The target was a DinB family protein from Flavobacterium, possibly a single domain of it. Its binding site combined helices bearing hydrophobic and basic side chains with several neighbouring loops. The binder was an 80-residue minibinder. All structures and binding effects described here were computed, and none was measured.

Target sequence: MPKEIINQMDAALTETLQLLSSLNEEKINKIPFEGSWTTAQVAQHLYKSIKGMDELLYTPSQQADRNPEEKAQWLKDIFLNYENKMKSPDFILPEDKYYNQSELKDSLESAKDKMTEAAKNSKLEEMAPLPEGHPLNGITKLETLYFITYHTIRHNHQMKNIREQLQ

Starting binder: QKKDYFDDIIELVKALLKFFQNETPAEIFPEIIELVRRIAKEHGIDAKQVIESAKQFLAMIGDADFSDFGFEEIKKELEQ

Structure prediction before any mutation:
């Protein structure tokens, strides 16, 4: 039963919310050093990456004909290897604006709750019904939980570094 | 025997990381071109879409700095 990864995903996103709450609104919008995202921009990036994935879990799809978590280790290796770091590419920047802290927190908490609920109520051994050309096409619904978890942990690491720089 | 698109995109992303980290860019460039062409052929997807898929994945890493010139040179070579 995939209860462990569901709990890890929820815990990772709960930590994101704690990190976002640990600074006031001025600081979450402050650039910590040249070329860096702000805390708010990282949080917005995470929200955009998770938004709508609960709908993918609820969408009926074909049963995987492989171990439904066989790609989980690969996802972990690429996202949690912090040597795979560089500045964010200009072609994929979050919106360059001042973010409302309460709105960001509400959006992320809603996405977390929806994703956790969908994960508990879905057949995770099915293929994720992603369109052809989507970079994650070919993973299972279960592997989307590993993706969200490791992607979130990576950005939590980034948010911790930003917070340290702002002190 | 056909690889999932995810598996092929990951192979391309690894090559792109080496390319943009300036290890051996001239030696890696032909590898990137061959990977893009193979992936496009095997999945019936336009080569430009393969590049966009890889760019989207790299954006998820969140702190990569890639010049558009590098991707433009790859796109230019693929048009030949």
């Amino acid at each position: 039963m995939p209860k462990e990864i569901i709990n890890q995903m929820d815990a990772a996103l709960t930590e994101t919310l704690q990190l976002l709450s640990s600074l006031n609104e001025e600081k979450i919008n402050k650039i910590p050093f040249e070329g860096s995202w702000t805390t708010a921009q990282v949080a917005q990036h995470l929200y955009k990456s998770i938004k709508g994935m609960d709908e993918l879990l609820y969408t009926p799809s074909q049963q995987a004909d492989r171990n439904p978590e066989e790609k989980a280790q690969w996802l972990k290796d690429i996202f949690l290897n912090y040597e795979n770091k560089m500045k964010s590419p200009d072609f994929i920047l979050p919106e360059d604006k001042y973010y409302n802290q309460s709105e960001l927190k509400d959006s992320l908490e809603s996405a977390k709750d929806k994703m956790t609920e969908a994960a508990k109520n879905s057949k995770l051994e099915e293929m994720a019904p992603l369109p052809e050309g989507h970079p994650l096409n070919g993973i299972t619904k279960l592997e989307t939980l590993y993706f969200i978890t490791y992607h979130t942990i990576r950005h939590n690491h980034q948010m911790k570094n930003i917070r340290e720089q702002l002190q | 025997q056909k690889k999932d698109y995810f598996d092929d995109i990951i192979e391309l992303v690894k090559a792109l990381l080496k390319f943009f980290q300036n290890e051996t860019p001239a030696e890696i460039f032909p590898e990137i071109i061959e990977l893009v062409r193979r992936i496009a052929k095997e999945h019936g997807i336009d080569a430009k879409q393969v590049i966009e898929s890889a760019k989207q994945f790299l954006a998820m890493i969140g702190d990569a700095d890639f010049s558009d010139f590098g991707f433009e040179e790859i796109k230019k070579e693929l048009e030949q």

The binder's first helix lay near target Lys71 and Trp74, and its third helix near target Phe79, Pro135 and Phe147. Each variant was ranked against the parent sequence, the best design up to that point.

## Positions 43, 60 and 71

His43→Lys + Met60→Ser + Phe71→Val ranked lower than the parent sequence. Binder Ser60 remained beside target Phe79 and Phe147, and Val71 beside target Phe91, but both offered less hydrophobic surface, a plausible cost. Lys43 lost the histidine's faint contact with target Glu132.

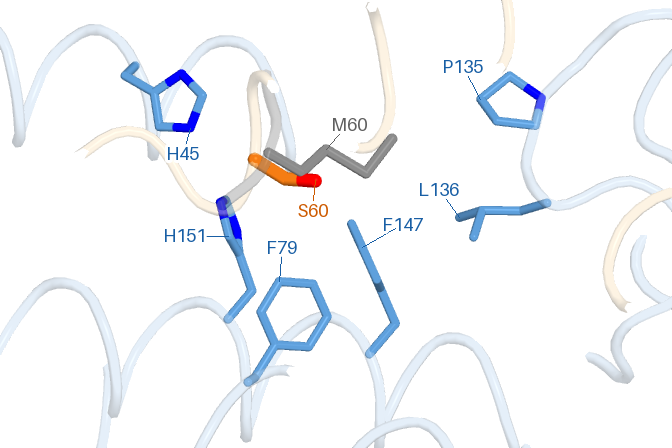
Met60→Ser near target Phe79, Phe147 and His151, with the old side chain gray, the new one orange and target residues blue. Here and below, any dashes link polar atoms that lie close in one sampled model; the text counts only contacts that most of the models share.

## Positions 20, 56 and 59

Phe20→Met + Gln56→Arg + Ala59→Pro ranked lower. Binder Met20 and Arg56 kept their respective target partners, Met86 and Pro135, while Pro59 lost alanine's contact with target Ile92. Proline lacks the amide hydrogen a helix needs and may have distorted the third helix, where Phe57 lost touch with target Ile78 and Leu136.

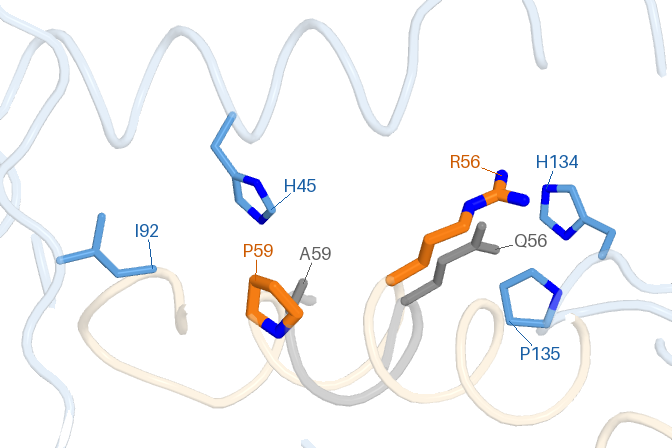
Ala59→Pro and Gln56→Arg near target His45, Ile92 and Pro135.

## Positions 57 and 59

Phe57→Leu + Ala59→Gln left the ranking about level. Binder Phe57 had nestled among target Ile78, Phe79, Pro135 and Leu136, whereas leucine only grazed this patch. Gln59 lost target Ile92. The binder's Asp63 backbone gained a hydrogen bond to target Gln158, but the contacts did not clearly explain the tolerance.

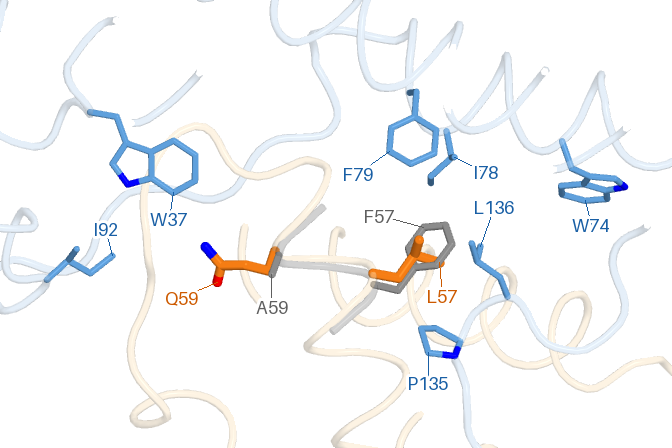
Phe57→Leu and Ala59→Gln near target Phe79, Ile92 and Pro135.

## Positions 4, 5 and 62

Asp4→Thr + Tyr5→Asn + Gly62→Ile ranked lower. Uncharged Thr4 gave up the salt bridge to target Lys71. Asn5 exchanged the ring's contacts along target Gly133, His134 and Asn137 for a hydrogen bond to the His134 backbone. These losses may have outweighed binder Ile62's new contact with target Met86.

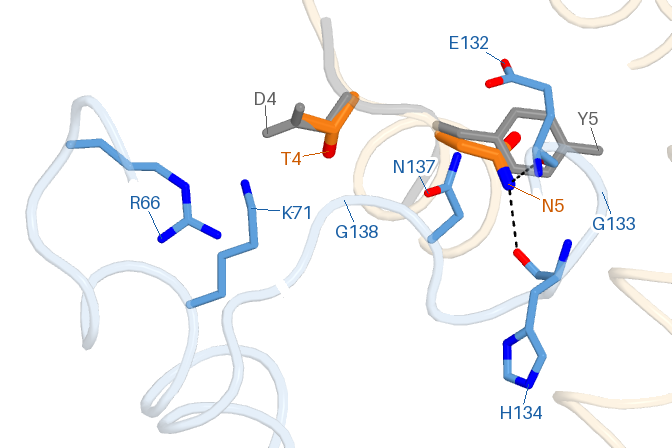
Tyr5→Asn and Asp4→Thr near target Lys71, His134 and Asn137.

## Positions 6, 20 and 63

With Phe6→Ile + Phe20→Thr + Asp63→Glu, the ranking was essentially unchanged. Binder Ile6 lost target Leu75 but stayed against Leu136 and Ile139, suggesting that a smaller hydrophobic residue could serve there. Thr20 still met target Met86. Glu63 traded a backbone hydrogen bond with target Met86 for a salt bridge to Lys85.

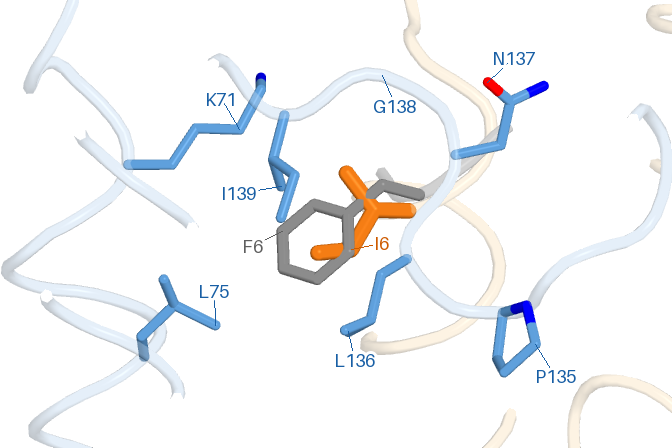
Phe6→Ile near target Lys71, Leu75, Leu136 and Ile139.

## Positions 61 and 64

Ile61→Leu + Ala64→Ile ranked about level with the parent sequence. At the end of the binder's third helix, Leu61 shifted from target Asn84 to Phe79 and Arg154. In the following loop, Ile64 reached target Lys85 and Met86. The added contacts brought no evident predicted benefit.

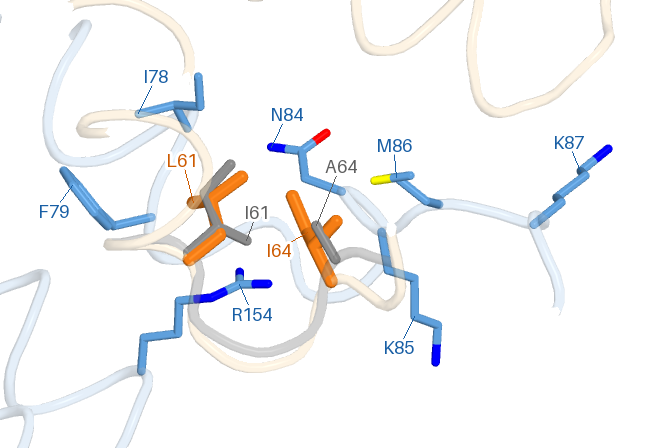
Ile61→Leu and Ala64→Ile near target Phe79, Met86 and Arg154.

## Positions 58 and 61

Leu58→Tyr + Ile61→Leu ranked higher and became the parent sequence. Binder Leu58 had lacked a stable target partner, but the longer tyrosine reached Met86, and aromatic rings pair well with methionine. Leu61 lay against target Ile78, Phe79 and Arg154, while binder Asp63 and Asp65 gained hydrogen bonds to target Gln158 and Trp37, respectively. The preceding variant hinted that Tyr58 mattered, although neither replacement was tested alone.

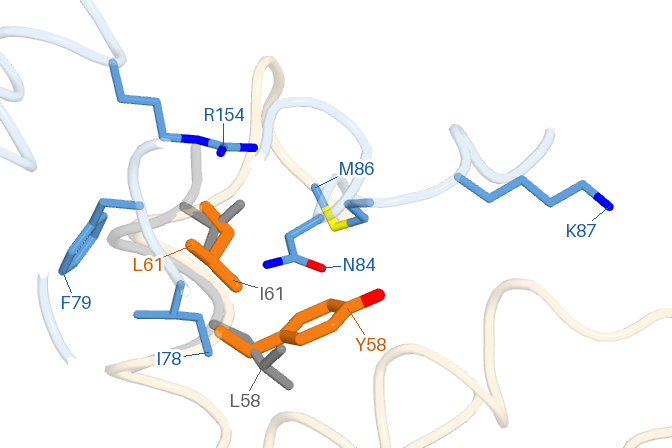
Ile61→Leu and Leu58→Tyr near target Ile78, Phe79, Met86 and Arg154.

## Positions 56 and 66

Gln56→Ser + Phe66→Ile ranked lower. Binder Ser56 still touched target Pro135, but Ile66 kept only Met86, where phenylalanine had also reached target Ile92. The recently gained hydrogen bonds to target Gln158 and Trp37 disappeared, so the ring may have helped position the binder's loop.

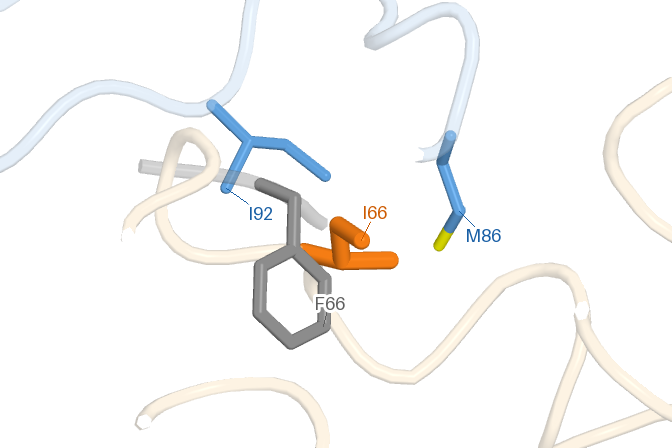
Phe66→Ile near target Met86 and Ile92.

## Positions 17, 58 and 64

Leu17→Phe + Tyr58→Arg + Ala64→Glu made little difference to the ranking. Binder Phe17 added target Ile78 and Met86 to leucine's partners, Asn84 and Lys85. Arg58 stayed against Met86 and hydrogen-bonded to its backbone, while Glu64 found no lasting partner. Binder Phe57 and Leu61 lost some hydrophobic contact, perhaps cancelling the gains.

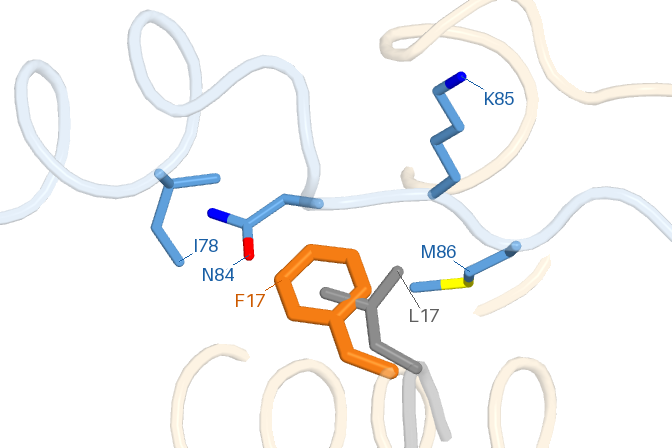
Leu17→Phe near target Ile78, Asn84, Lys85 and Met86.

## Positions 17 and 61

Leu17→Phe + Leu61→Val ranked far lower. Binder Phe17 touched target Asn84 and Met86. The shorter Val61 kept target Phe79 and its backbone hydrogen bond to Arg154, but no longer rested against Ile78 or Arg154. Because Phe17 had just appeared in a level variant, valine, which also suits helices less well, was the likelier cause.

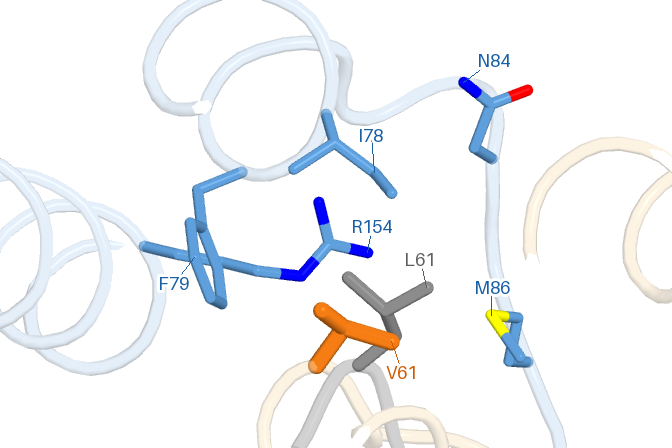
Leu61→Val near target Ile78, Phe79 and Arg154.

## Positions 5, 17 and 63

Tyr5→Phe + Leu17→Lys + Asp63→Gly ranked far below the parent sequence. Binder Phe5 preserved tyrosine's contacts. Lys17, however, only brushed target Asn84 and Lys85, bringing like charges near each other, and flexible Gly63 lost the backbone hydrogen bonds to target Trp37 and Gln158. Binder Gln21 also lost its hydrogen bonds to the target backbone. Positions 17 and 63 were therefore the stronger suspects.

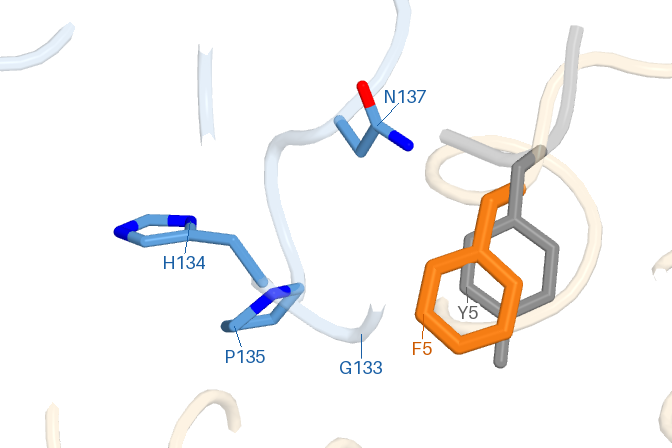
Tyr5→Phe near target Gly133, His134 and Asn137.

## Positions 57 and 67

Phe57→Ile + Ser67→Tyr ranked lower. Binder Ile57 retained target Pro135 but lost Ile78, Phe79 and Leu136, while Tyr67 settled against target Ile92. Since leucine at 57 had shed contacts in a level variant, the lost ring was an incomplete explanation. Isoleucine's branching near the helix backbone, or Tyr67, may have contributed.

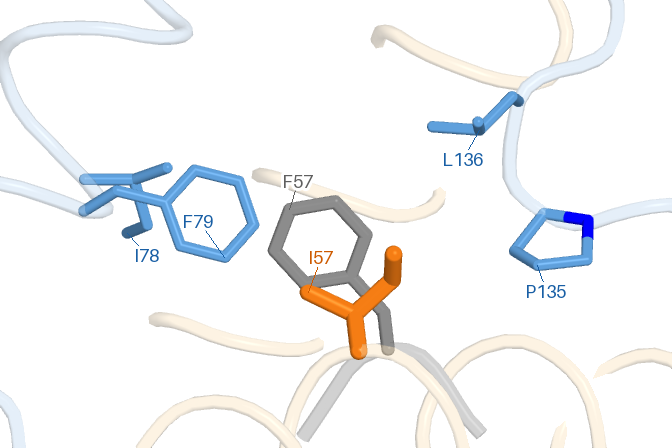
Phe57→Ile near target Ile78, Phe79, Pro135 and Leu136.

## Positions 60 and 62

Met60→Leu + Gly62→Ala ranked higher, and both replacements were carried forward. Binder Leu60 kept target Phe79 and Phe147, and now also lay against His151 and accepted a backbone hydrogen bond from it. Leucine may have fitted this aromatic pocket more snugly. Ala62, like glycine, only skimmed the target, so any benefit from it probably came from a stiffer backbone.

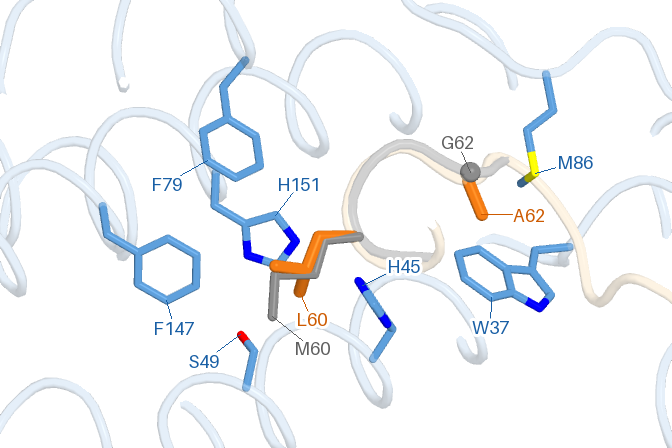
Met60→Leu and Gly62→Ala near target Trp37, Phe79, Phe147 and His151.

## Positions 5 and 65

Tyr5→Leu + Asp65→Val ranked far lower. The complex could not be modelled reliably, so the new contacts were unknown. In the parent sequence, Tyr5 had rested along target Gly133, His134 and Asn137, and Asp65 had hydrogen-bonded to target Trp37. Valine's side chain could not make that bond, but either replacement might have been responsible.

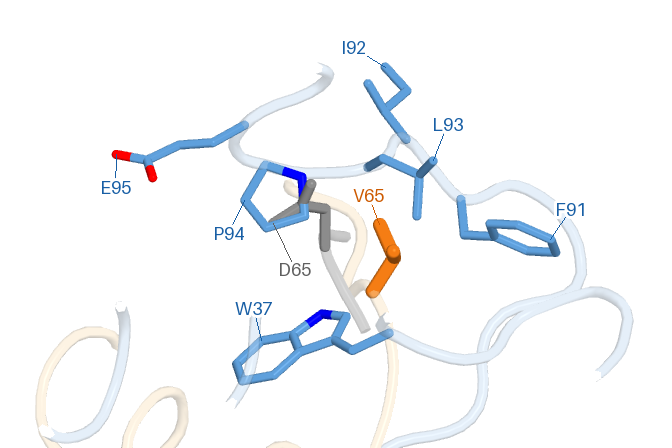
Asp65→Val near target Trp37, Ile92 and Glu95.

## Positions 5, 63 and 64

Tyr5→Phe + Asp63→Glu + Ala64→Gly ranked higher and formed the next parent sequence. Binder Phe5 kept the same partners, suggesting that the hydroxyl was dispensable. The longer Glu63 added a salt bridge to target Lys85 while preserving backbone hydrogen bonds to Trp37 and Gln158. Gly64 gave up target Ser36 and Phe91 as close partners but may have eased the loop's turn. Glu63 had earlier formed that bridge in a level variant, so any benefit probably depended on its surroundings.

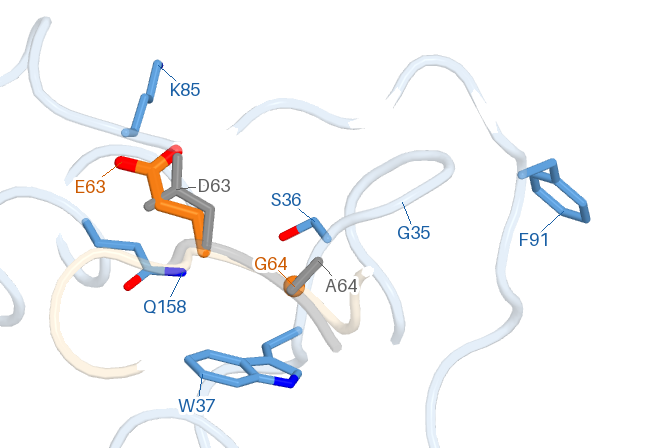
Asp63→Glu and Ala64→Gly near target Trp37, Lys85 and Gln158.

## Positions 7, 10 and 49

Asp7→Ser + Ile10→Gln + Gln49→Tyr ranked lower. Binder Ser7 lost the salt bridge to target Lys71, and Gln10 put a polar group against target Trp74 in place of a hydrophobic one. Tyr49 made no persistent target contact. Binder Asp4 and Phe5 also lost contacts, suggesting that the start of the first helix had loosened.

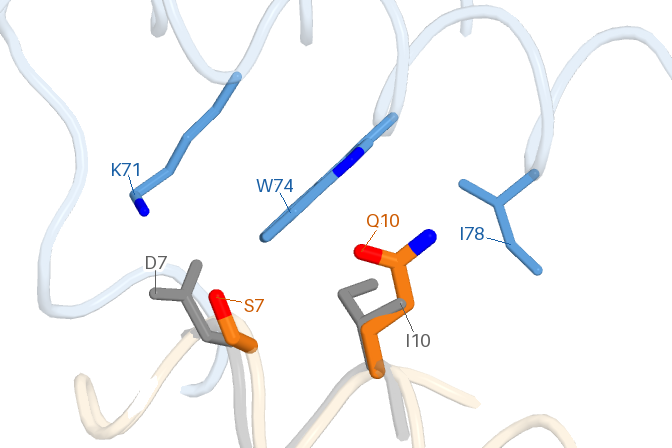
Ile10→Gln and Asp7→Ser near target Lys71, Trp74 and Ile78.

## What the predictions favored

The best design carried Tyr5→Phe + Leu58→Tyr + Met60→Leu + Ile61→Leu + Gly62→Ala + Asp63→Glu + Ala64→Gly. It ranked far higher than the starting binder, and its interface was predicted with confidence.

Final binder: QKKDFFDDIIELVKALLKFFQNETPAEIFPEIIELVRRIAKEHGIDAKQVIESAKQFYALLAEGDFSDFGFEEIKKELEQ

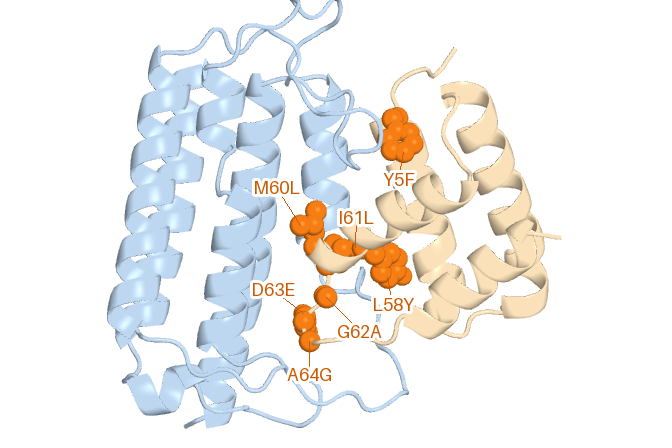
The final complex, with the target pale blue, the binder pale orange and side chains that differ from the start as orange spheres.

The predictions favored a hydrophobic centre on the binder's third helix. Leucines at 60 and 61 covered target Ile78, Phe79, Phe147 and His151, with Phe57 alongside, although leucine there was tolerated. A long side chain at 58, tyrosine or possibly arginine, reached target Met86.

On the first helix, the models preferred an aromatic ring at 5 and hydrophobic residues at 6, 10 and 17. Acidic residues suited the edges: binder Asp4 and Asp7 faced target Lys71, Glu63 faced Lys85, and Asp65 hydrogen-bonded to Trp37. Small residues at 62 and 64 and phenylalanine at 66 completed the favored loop.

Because replacements always came in groups, the cautions remained inferences. The predictions argued against serine at 60, valine at 61, proline in the third helix, lysine at 17, and removing the acidic side chains that met the target's lysines and Trp37.